# Tuning a minibinder for putative replication protein P

The target was putative replication protein P, or possibly one domain of it.

Target sequence: MKRAGSLIPQAMSTAPSQVQAPRELDDATVSVVNQLFSELQSIFPAWRQAWPTAEAIAKAKRTWIKAFMDAGLNSLEQIRYGIQQCRASGGDFAPSVGNFIKWCNPSPEHLGLPSLEKAYLEAARKAHPAFTGGWSHQAVYHAATMTGFYELTNLSEERSRKLFERNYEATVRMIVSGQPLRQIPKALPESVSIRTPEIGKAALNELRATLARSHQ

The starting binder was a 71-residue design with three helices: SEERARARAELYEGIDELRRQARGMPDEEFDRSYGLLRIAVESYIANGSGSPAAEAERRELERQLREFLAR

Predicted complex (target, then binder):
Amino acid sequence: MKRAGSLIPQAMSTAPSQVQAPRELDDATVSVVNQLFSELQSIFPAWRQAWPTAEAIAKAKRTWIKAFMDAGLNSLEQIRYGIQQCRASGGDFAPSVGNFIKWCNPSPEHLGLPSLEKAYLEAARKAHPAFTGGWSHQAVYHAATMTGFYELTNLSEERSRKLFERNYEATVRMIVSGQPLRQIPKALPESVSIRTPEIGKAALNELRATLARSHQ
Amino acid sequence: SEERARARAELYEGIDELRRQARGMPDEEFDRSYGLLRIAVESYIANGSGSPAAEAERRELERQLREFLAR
């Protein structure tokens, strides 16, 4: 079942449906929200305080659908992650829709990632081609490569920070959805001198051997 | 020196080969290969002279490394 307008619509600018009425709900969206509310009622023993009647539940579902659309929440994986956070919360009461959405889109710090500020400063400093050290986290490296090392080193701070912020937020969404990130390149340990010619020669030999095997 | 000329020739051969393969290379394999190339380039630069010609070569090699990331 793959109708346009799934539970969480993709970006508001999805082109194929733009000539029709604004977003429409479909059966898949209703089904997912029904399942979500069933899970919330199973997790939170005091859920009836929020939704004491069938009418209250129905109104809440419509409100949550609108809130998801307004927040751009468009992934079943984000919803599943939010449900996992509900199970771990330890509270007796169902969350507000705003709190649930926050759990679906965790801050970098809640995932154990560097803050946006720290990540940007790291990316801008390490975007130099001469840099051979390590990165604090794969997410920072991934967002830096998506932003572009040229952009990080040559655009104004205002422009490069804005572009990096967009890519870091996208990287966080990839982590929540379980998508793979680019791996950090091999780095020299701090105790190893790059000036030792044997280090460079060994790296080059390993590279060329790897490339020869792949080409076969 | 003769040893440095050989090192340079081998380095540029490695650069050319990775550039030829990078377009079709899976991201995981590319990232490993790029990491090895960075180490080889930086070691080569670190063992270079401070002459204007060496500085120009350093800038060119750094430019080529950046281009790989835009593949």

The site on the target combined a helical stretch from Pro197 to Ser214, helical residues including Phe149 and Tyr150, and loops around Pro129, Pro185 and Ile194. All structures and binding effects described here were computed, not measured in a lab. A script picked each mutation and applied it to the current lead, the best design up to that point.

## Round 1: L11F

Against the starting design, the L11F variant lost on predicted affinity. The mutation put an aromatic ring in place of a leucine in helix 1. Neither design could be placed reliably on the target, so contacts offered no explanation.

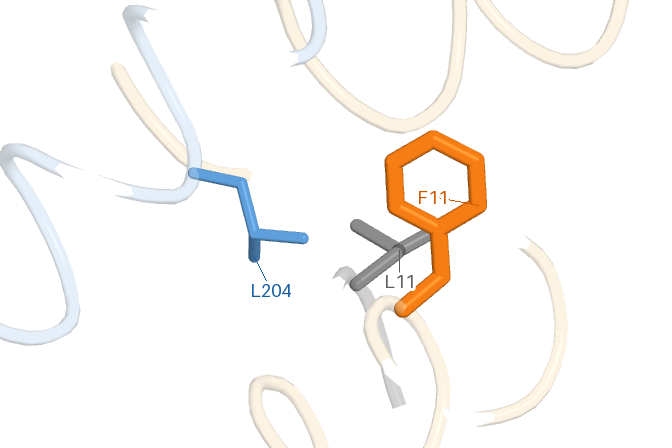
L11F near the target's Leu204, with the old side chain in gray, the new one in orange and target residues in blue. Here and below, any dashes link polar atoms that lie close in one sampled model; the text goes by what most predictions agree on, which may be fewer bonds.

## Round 2: L18E

For the L18E variant, the predicted strength of binding shrank. A hydrophobic side chain in helix 1 became a charged one, but both poses were too uncertain to show why that hurt.

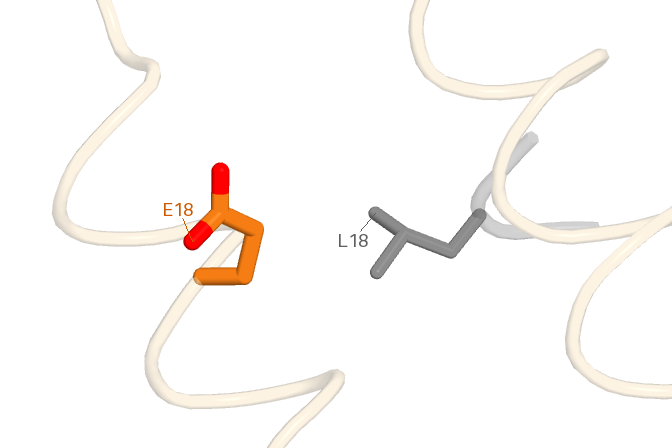
L18E, with the old binder overlaid on the new pose and no target residue near enough to draw.

## Round 3: E10K

As a result of E10K, predicted affinity toward the target fell. This charge reversal in helix 1 also lacked a trustworthy pose to interpret, and the starting design remained the lead.

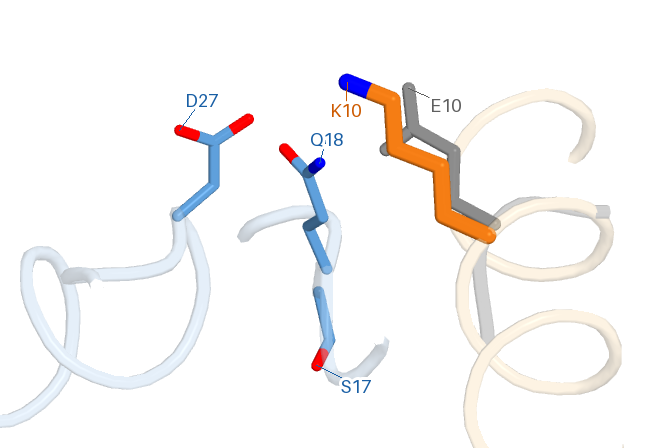
E10K near the target's Ser17, Gln18 and Asp27, with the old binder overlaid on the new pose.

## Round 4: E42A

Against the current lead, the E42A variant won on predicted affinity. The binder now had a credible pose, with Ala42 of helix 2 resting against the target's Ile194. A small nonpolar side chain probably suited this hydrophobic neighbor better than glutamate, whose charge is costly to bury. E42A was carried forward.

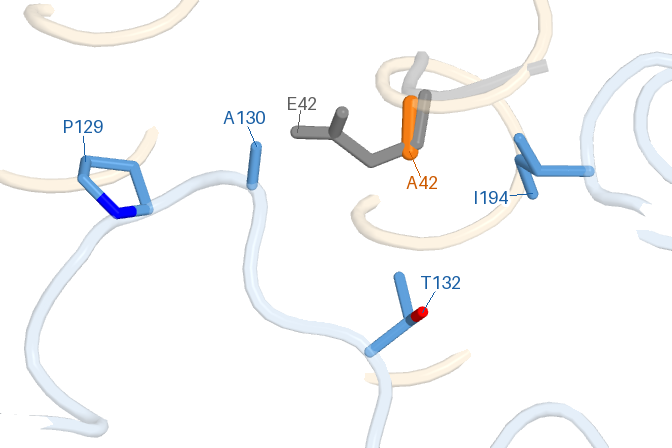
E42A beside the target's Pro129, Ala130, Thr132 and Ile194.

## Round 5: Q21S

For the Q21S variant, the computed strength of binding grew. In helix 1, Gln21 had leaned on the target's Leu211 and His215 and hydrogen-bonded to the Leu211 backbone, whereas serine only grazed them. Elsewhere, the binder's Glu17 met Arg208 and its Arg66 met Phe149, while its Leu36 left Ala203. The local losses did not explain the gain, though the binder may have settled more comfortably overall. Q21S joined the lead.

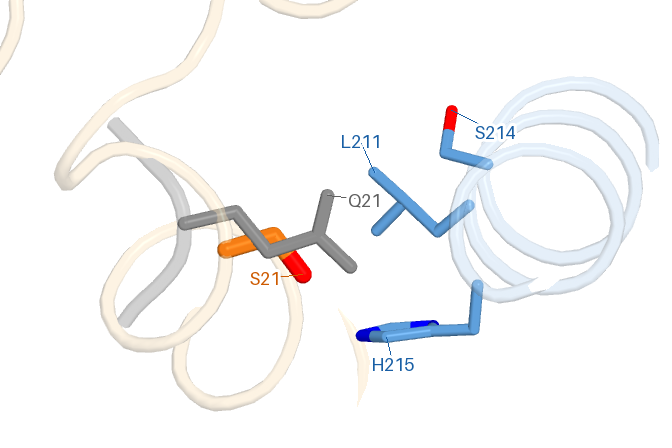
Q21S beside the target's Leu211, Ser214 and His215.

## Round 6: N47S

As a result of N47S, predicted affinity dropped sharply. Asn47, in helix 2, had lain against the target's Arg195 and hydrogen-bonded to its backbone. Serine made no lasting contact, probably because it was too short to reach that loop.

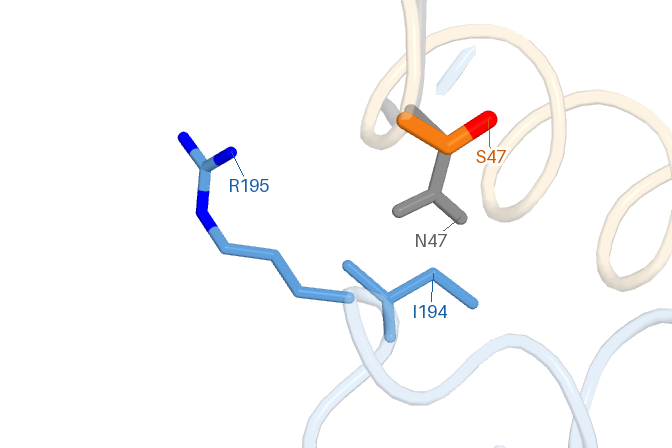
N47S beside the target's Ile194 and Arg195.

## Round 7: L69A

Against the current lead, the L69A variant came out behind on predicted affinity. Both leucine and alanine at this helix 3 position touched the target's Phe149, but alanine presumably covered less of the ring. The binder's Arg38 also lost its hydrogen bond to the Lys186 backbone, and its Ala42 parted from Ala130.

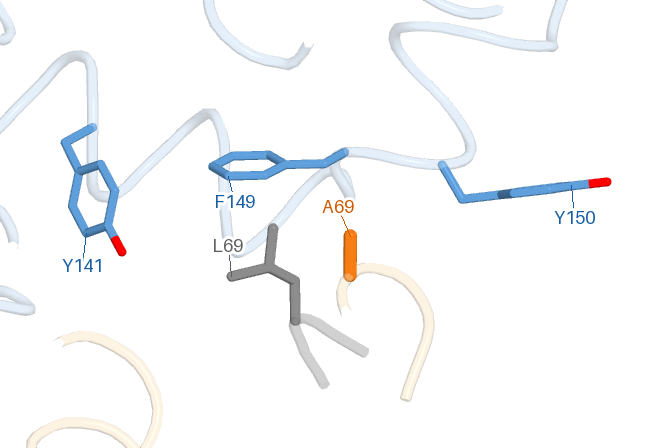
L69A beside the target's Tyr141, Phe149 and Tyr150.

## Round 8: R38W

For the R38W variant, the predicted strength of binding shrank drastically. Arg38, in helix 2, had nestled against the target's Ala130, Phe131 and Pro185 while hydrogen-bonding to the backbones of Phe131 and Lys186. With tryptophan, no dependable pose remained. A rigid ring probably could not replace the flexible arginine and its hydrogen-bond donors as a bridge between these loops.

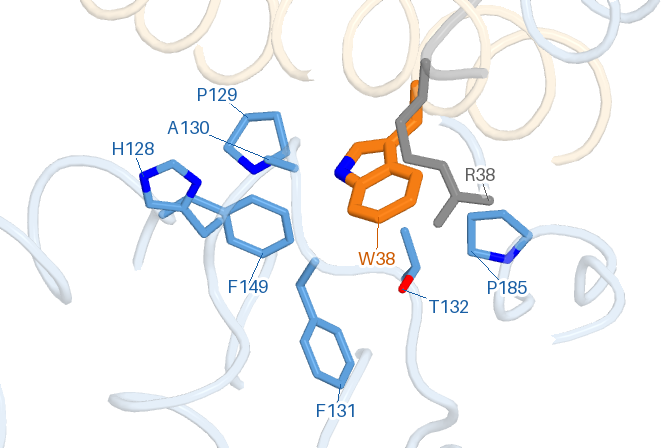
R38W among target residues including Ala130, Phe131 and Pro185.

## Round 9: L18T

As a result of L18T, computed affinity declined. The binder's Leu18 had sat against the target's Leu211, while threonine only brushed Leu207 and Leu211. Nearby, the binder's Glu17 lost its salt bridge to Arg208. Together with L18E, this suggested that position 18 needed a sizable hydrophobic side chain.

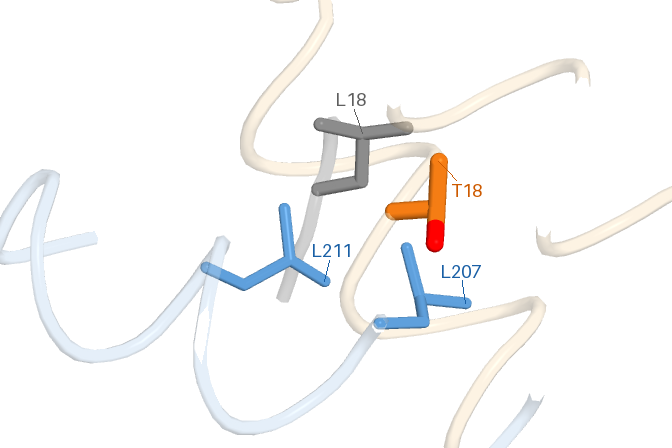
L18T beside the target's Leu207 and Leu211.

## Round 10: S43N

Against the current lead, the S43N variant won on modelled affinity. Ser43, in helix 2, had hydrogen-bonded to the target's backbone at Ile194 and Gly200. Asparagine kept the Ile194 bond, bonded to the Thr196 backbone and lay against Gly200. Its longer amide, both a donor and an acceptor, may have fitted this loop better.

The binder's Ala46 also gained contact with Ile194 and its Asp31 with Gln183, although its Glu13 and Glu17 moved off Arg208. S43N was kept.

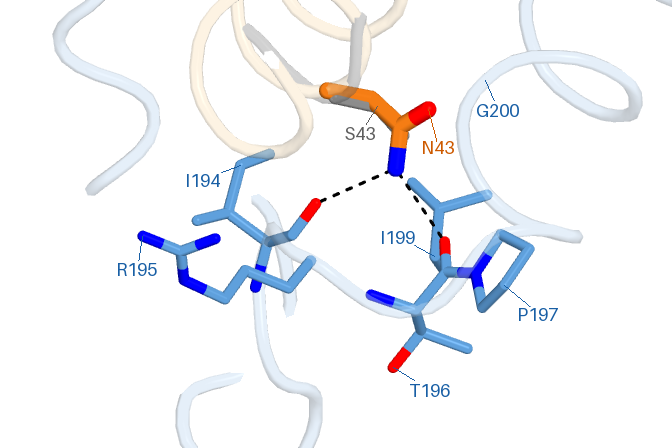
S43N beside target residues including Ile194, Thr196 and Gly200.

## Round 11: E62Y

For the E62Y variant, the expected strength of binding fell steeply. Glu62, in helix 3, had rested on the target's Pro129, while tyrosine contacted Ala130 instead. The binder's Asp31 and Arg38 lost their hydrogen bonds to the backbones of Gln183 and Lys186, respectively. The bulky ring may have nudged the binder out of position, at a cost that new contacts elsewhere did not repay.

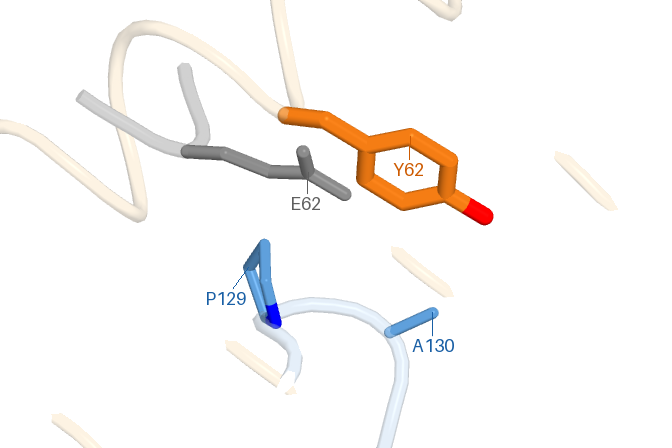
E62Y beside the target's Pro129 and Ala130.

## Round 12: A46L

As a result of A46L, a great deal of predicted affinity was lost. Ala46, in helix 2, had touched the target's Ile194 and hydrogen-bonded to Arg195 through its own backbone. Leucine kept these interactions and added packing against Ala130 and Arg195. However, the binder's Leu65 and Arg66 came off Pro129, and its Arg38 lost the Lys186 bond. The larger side chain probably acted as a wedge.

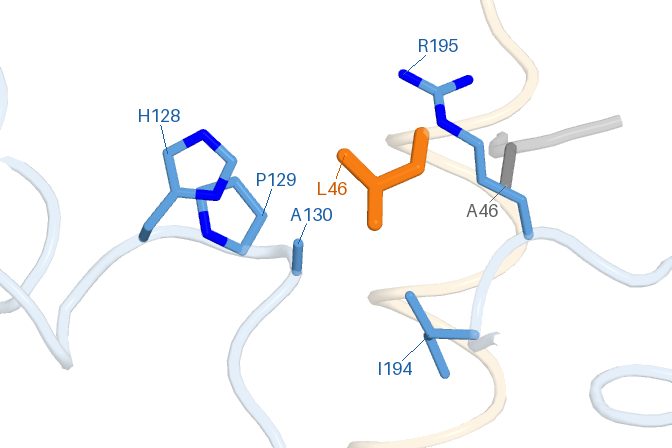
A46L among target residues including Ala130, Ile194 and Arg195.

## Round 13: L37K

Against the current lead, the L37K variant lost heavily on predicted affinity. Leu37, in helix 2, had pressed against the target's Leu207, and the lysine variant could not be placed with confidence. A charge was probably a poor match for this hydrophobic face of the target's helix.

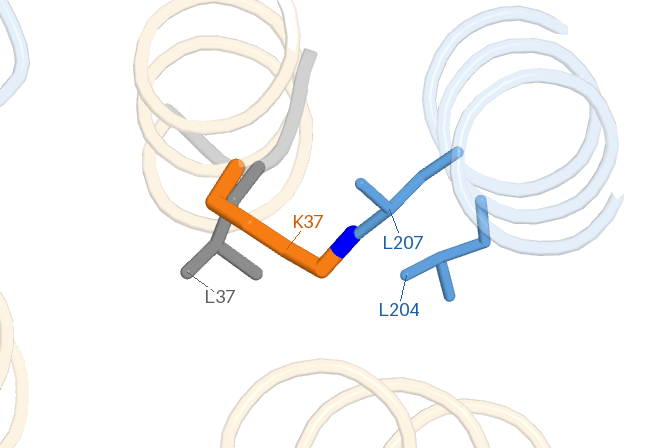
L37K near the target's Leu204 and Leu207, with the variant overlaid on the earlier pose.

## Round 14: R38M

For the R38M variant, the computed strength of binding shrank greatly. Methionine kept arginine's contact with the target's Pro185 and also touched Thr132, but it could not donate hydrogen bonds to the Phe131 and Lys186 backbones. Along with R38W, this pointed to arginine's polar tip as the feature that mattered, since length and flexibility were not enough.

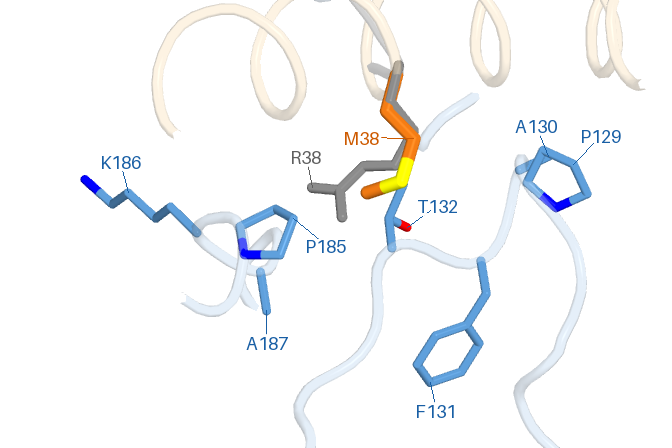
R38M among target residues including Phe131, Thr132, Pro185 and Lys186.

## Round 15: L65A

As a result of L65A, predicted affinity plunged. Alanine still touched the target's Pro129, as Leu65 of helix 3 had, while the binder's Arg38 lost its bond to the Lys186 backbone and gained one to that of His128. Contacts explained the size of the drop only partly. Leucine's bulk may have helped cover the proline or brace the binder's helices.

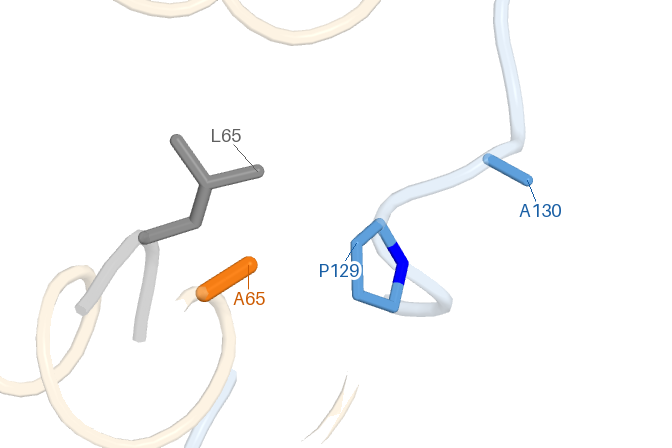
L65A beside the target's Pro129 and Ala130.

## Round 16: L36H

Against the current lead, the L36H variant fell far behind on predicted affinity. Leu36, in helix 2, had lain against the target's Glu206 and Leu207, and histidine left the pose uncertain. As at position 37, a more polar side chain seemed ill suited to the surface around Leu207.

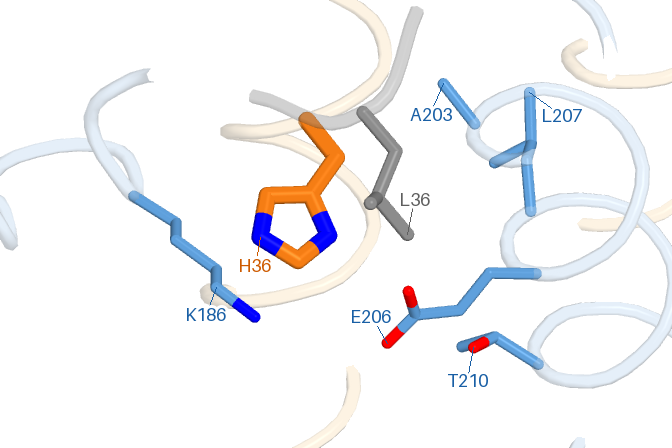
L36H near target residues including Ala203, Glu206 and Leu207, with the variant overlaid on the earlier pose.

## Round 17: E10R

For the E10R variant, the modelled strength of binding dropped severely. The binder's Glu10 had only skimmed the target's Lys201, Leu204 and Arg208, yet with arginine there was no reliable pose. E10K had also scored worse, so repulsion from the target's lysine and arginine was a plausible cause.

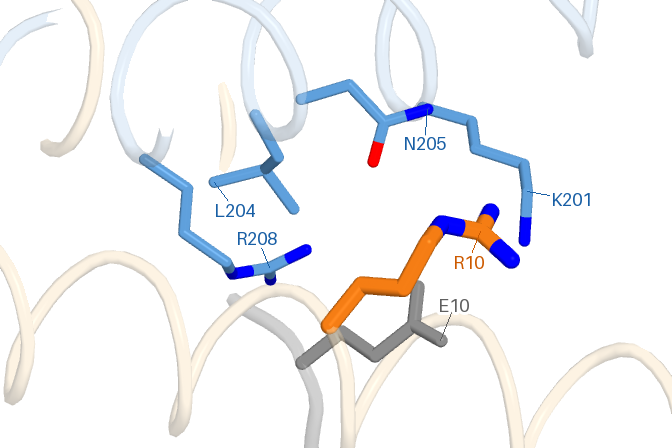
E10R near the target's Lys201, Leu204, Asn205 and Arg208, with the variant overlaid on the earlier pose.

## The best design

The best design, reached in round 10, carried Q21S/E42A/S43N. It was predicted to bind far better than the starting design and had a confidently modelled interface.

Final sequence: SEERARARAELYEGIDELRRSARGMPDEEFDRSYGLLRIAVANYIANGSGSPAAEAERRELERQLREFLAR

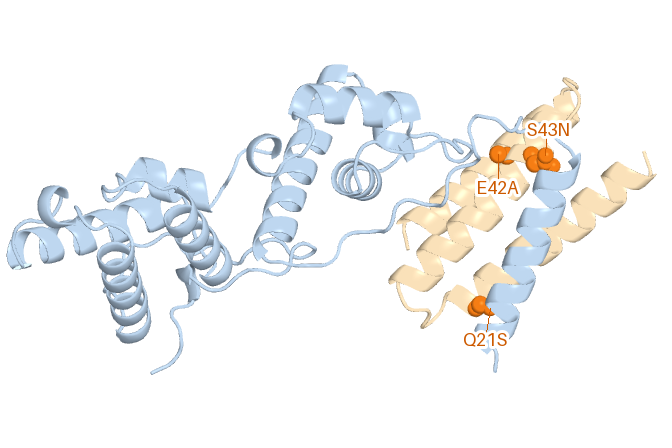
The final complex, with the target in pale blue, the binder in pale orange and the mutated side chains as orange spheres.

## What this target wants from a binder

The predictions favored an interface centered on the binder's helix 2, with polar side chains bonding to the backbone of the target's loops. Arg38 reached Phe131 and Lys186, Asn43 reached Ile194 and Thr196, and Asn47 reached Arg195. Among them, positions 42 and 46 did best as small alanines against the target's Ile194.

Hydrophobic patches favored leucine: the binder's Leu36 and Leu37 on Leu207, Leu18 on Leu211, Leu65 on Pro129 and Leu69 on Phe149. Leu11, which met the target's Leu204 in the final model, also did better than phenylalanine. Serine was preferred to glutamine at binder position 21, for reasons that remained unclear.

The predictions argued against shrinking those leucines or making them polar, replacing Arg38 with a hydrophobic residue, shortening Asn47, adding bulk at binder positions 46 or 62, and putting a positive charge at position 10. Extra contacts at one position were no guarantee of better predicted binding when the rest of the interface shifted to accommodate them.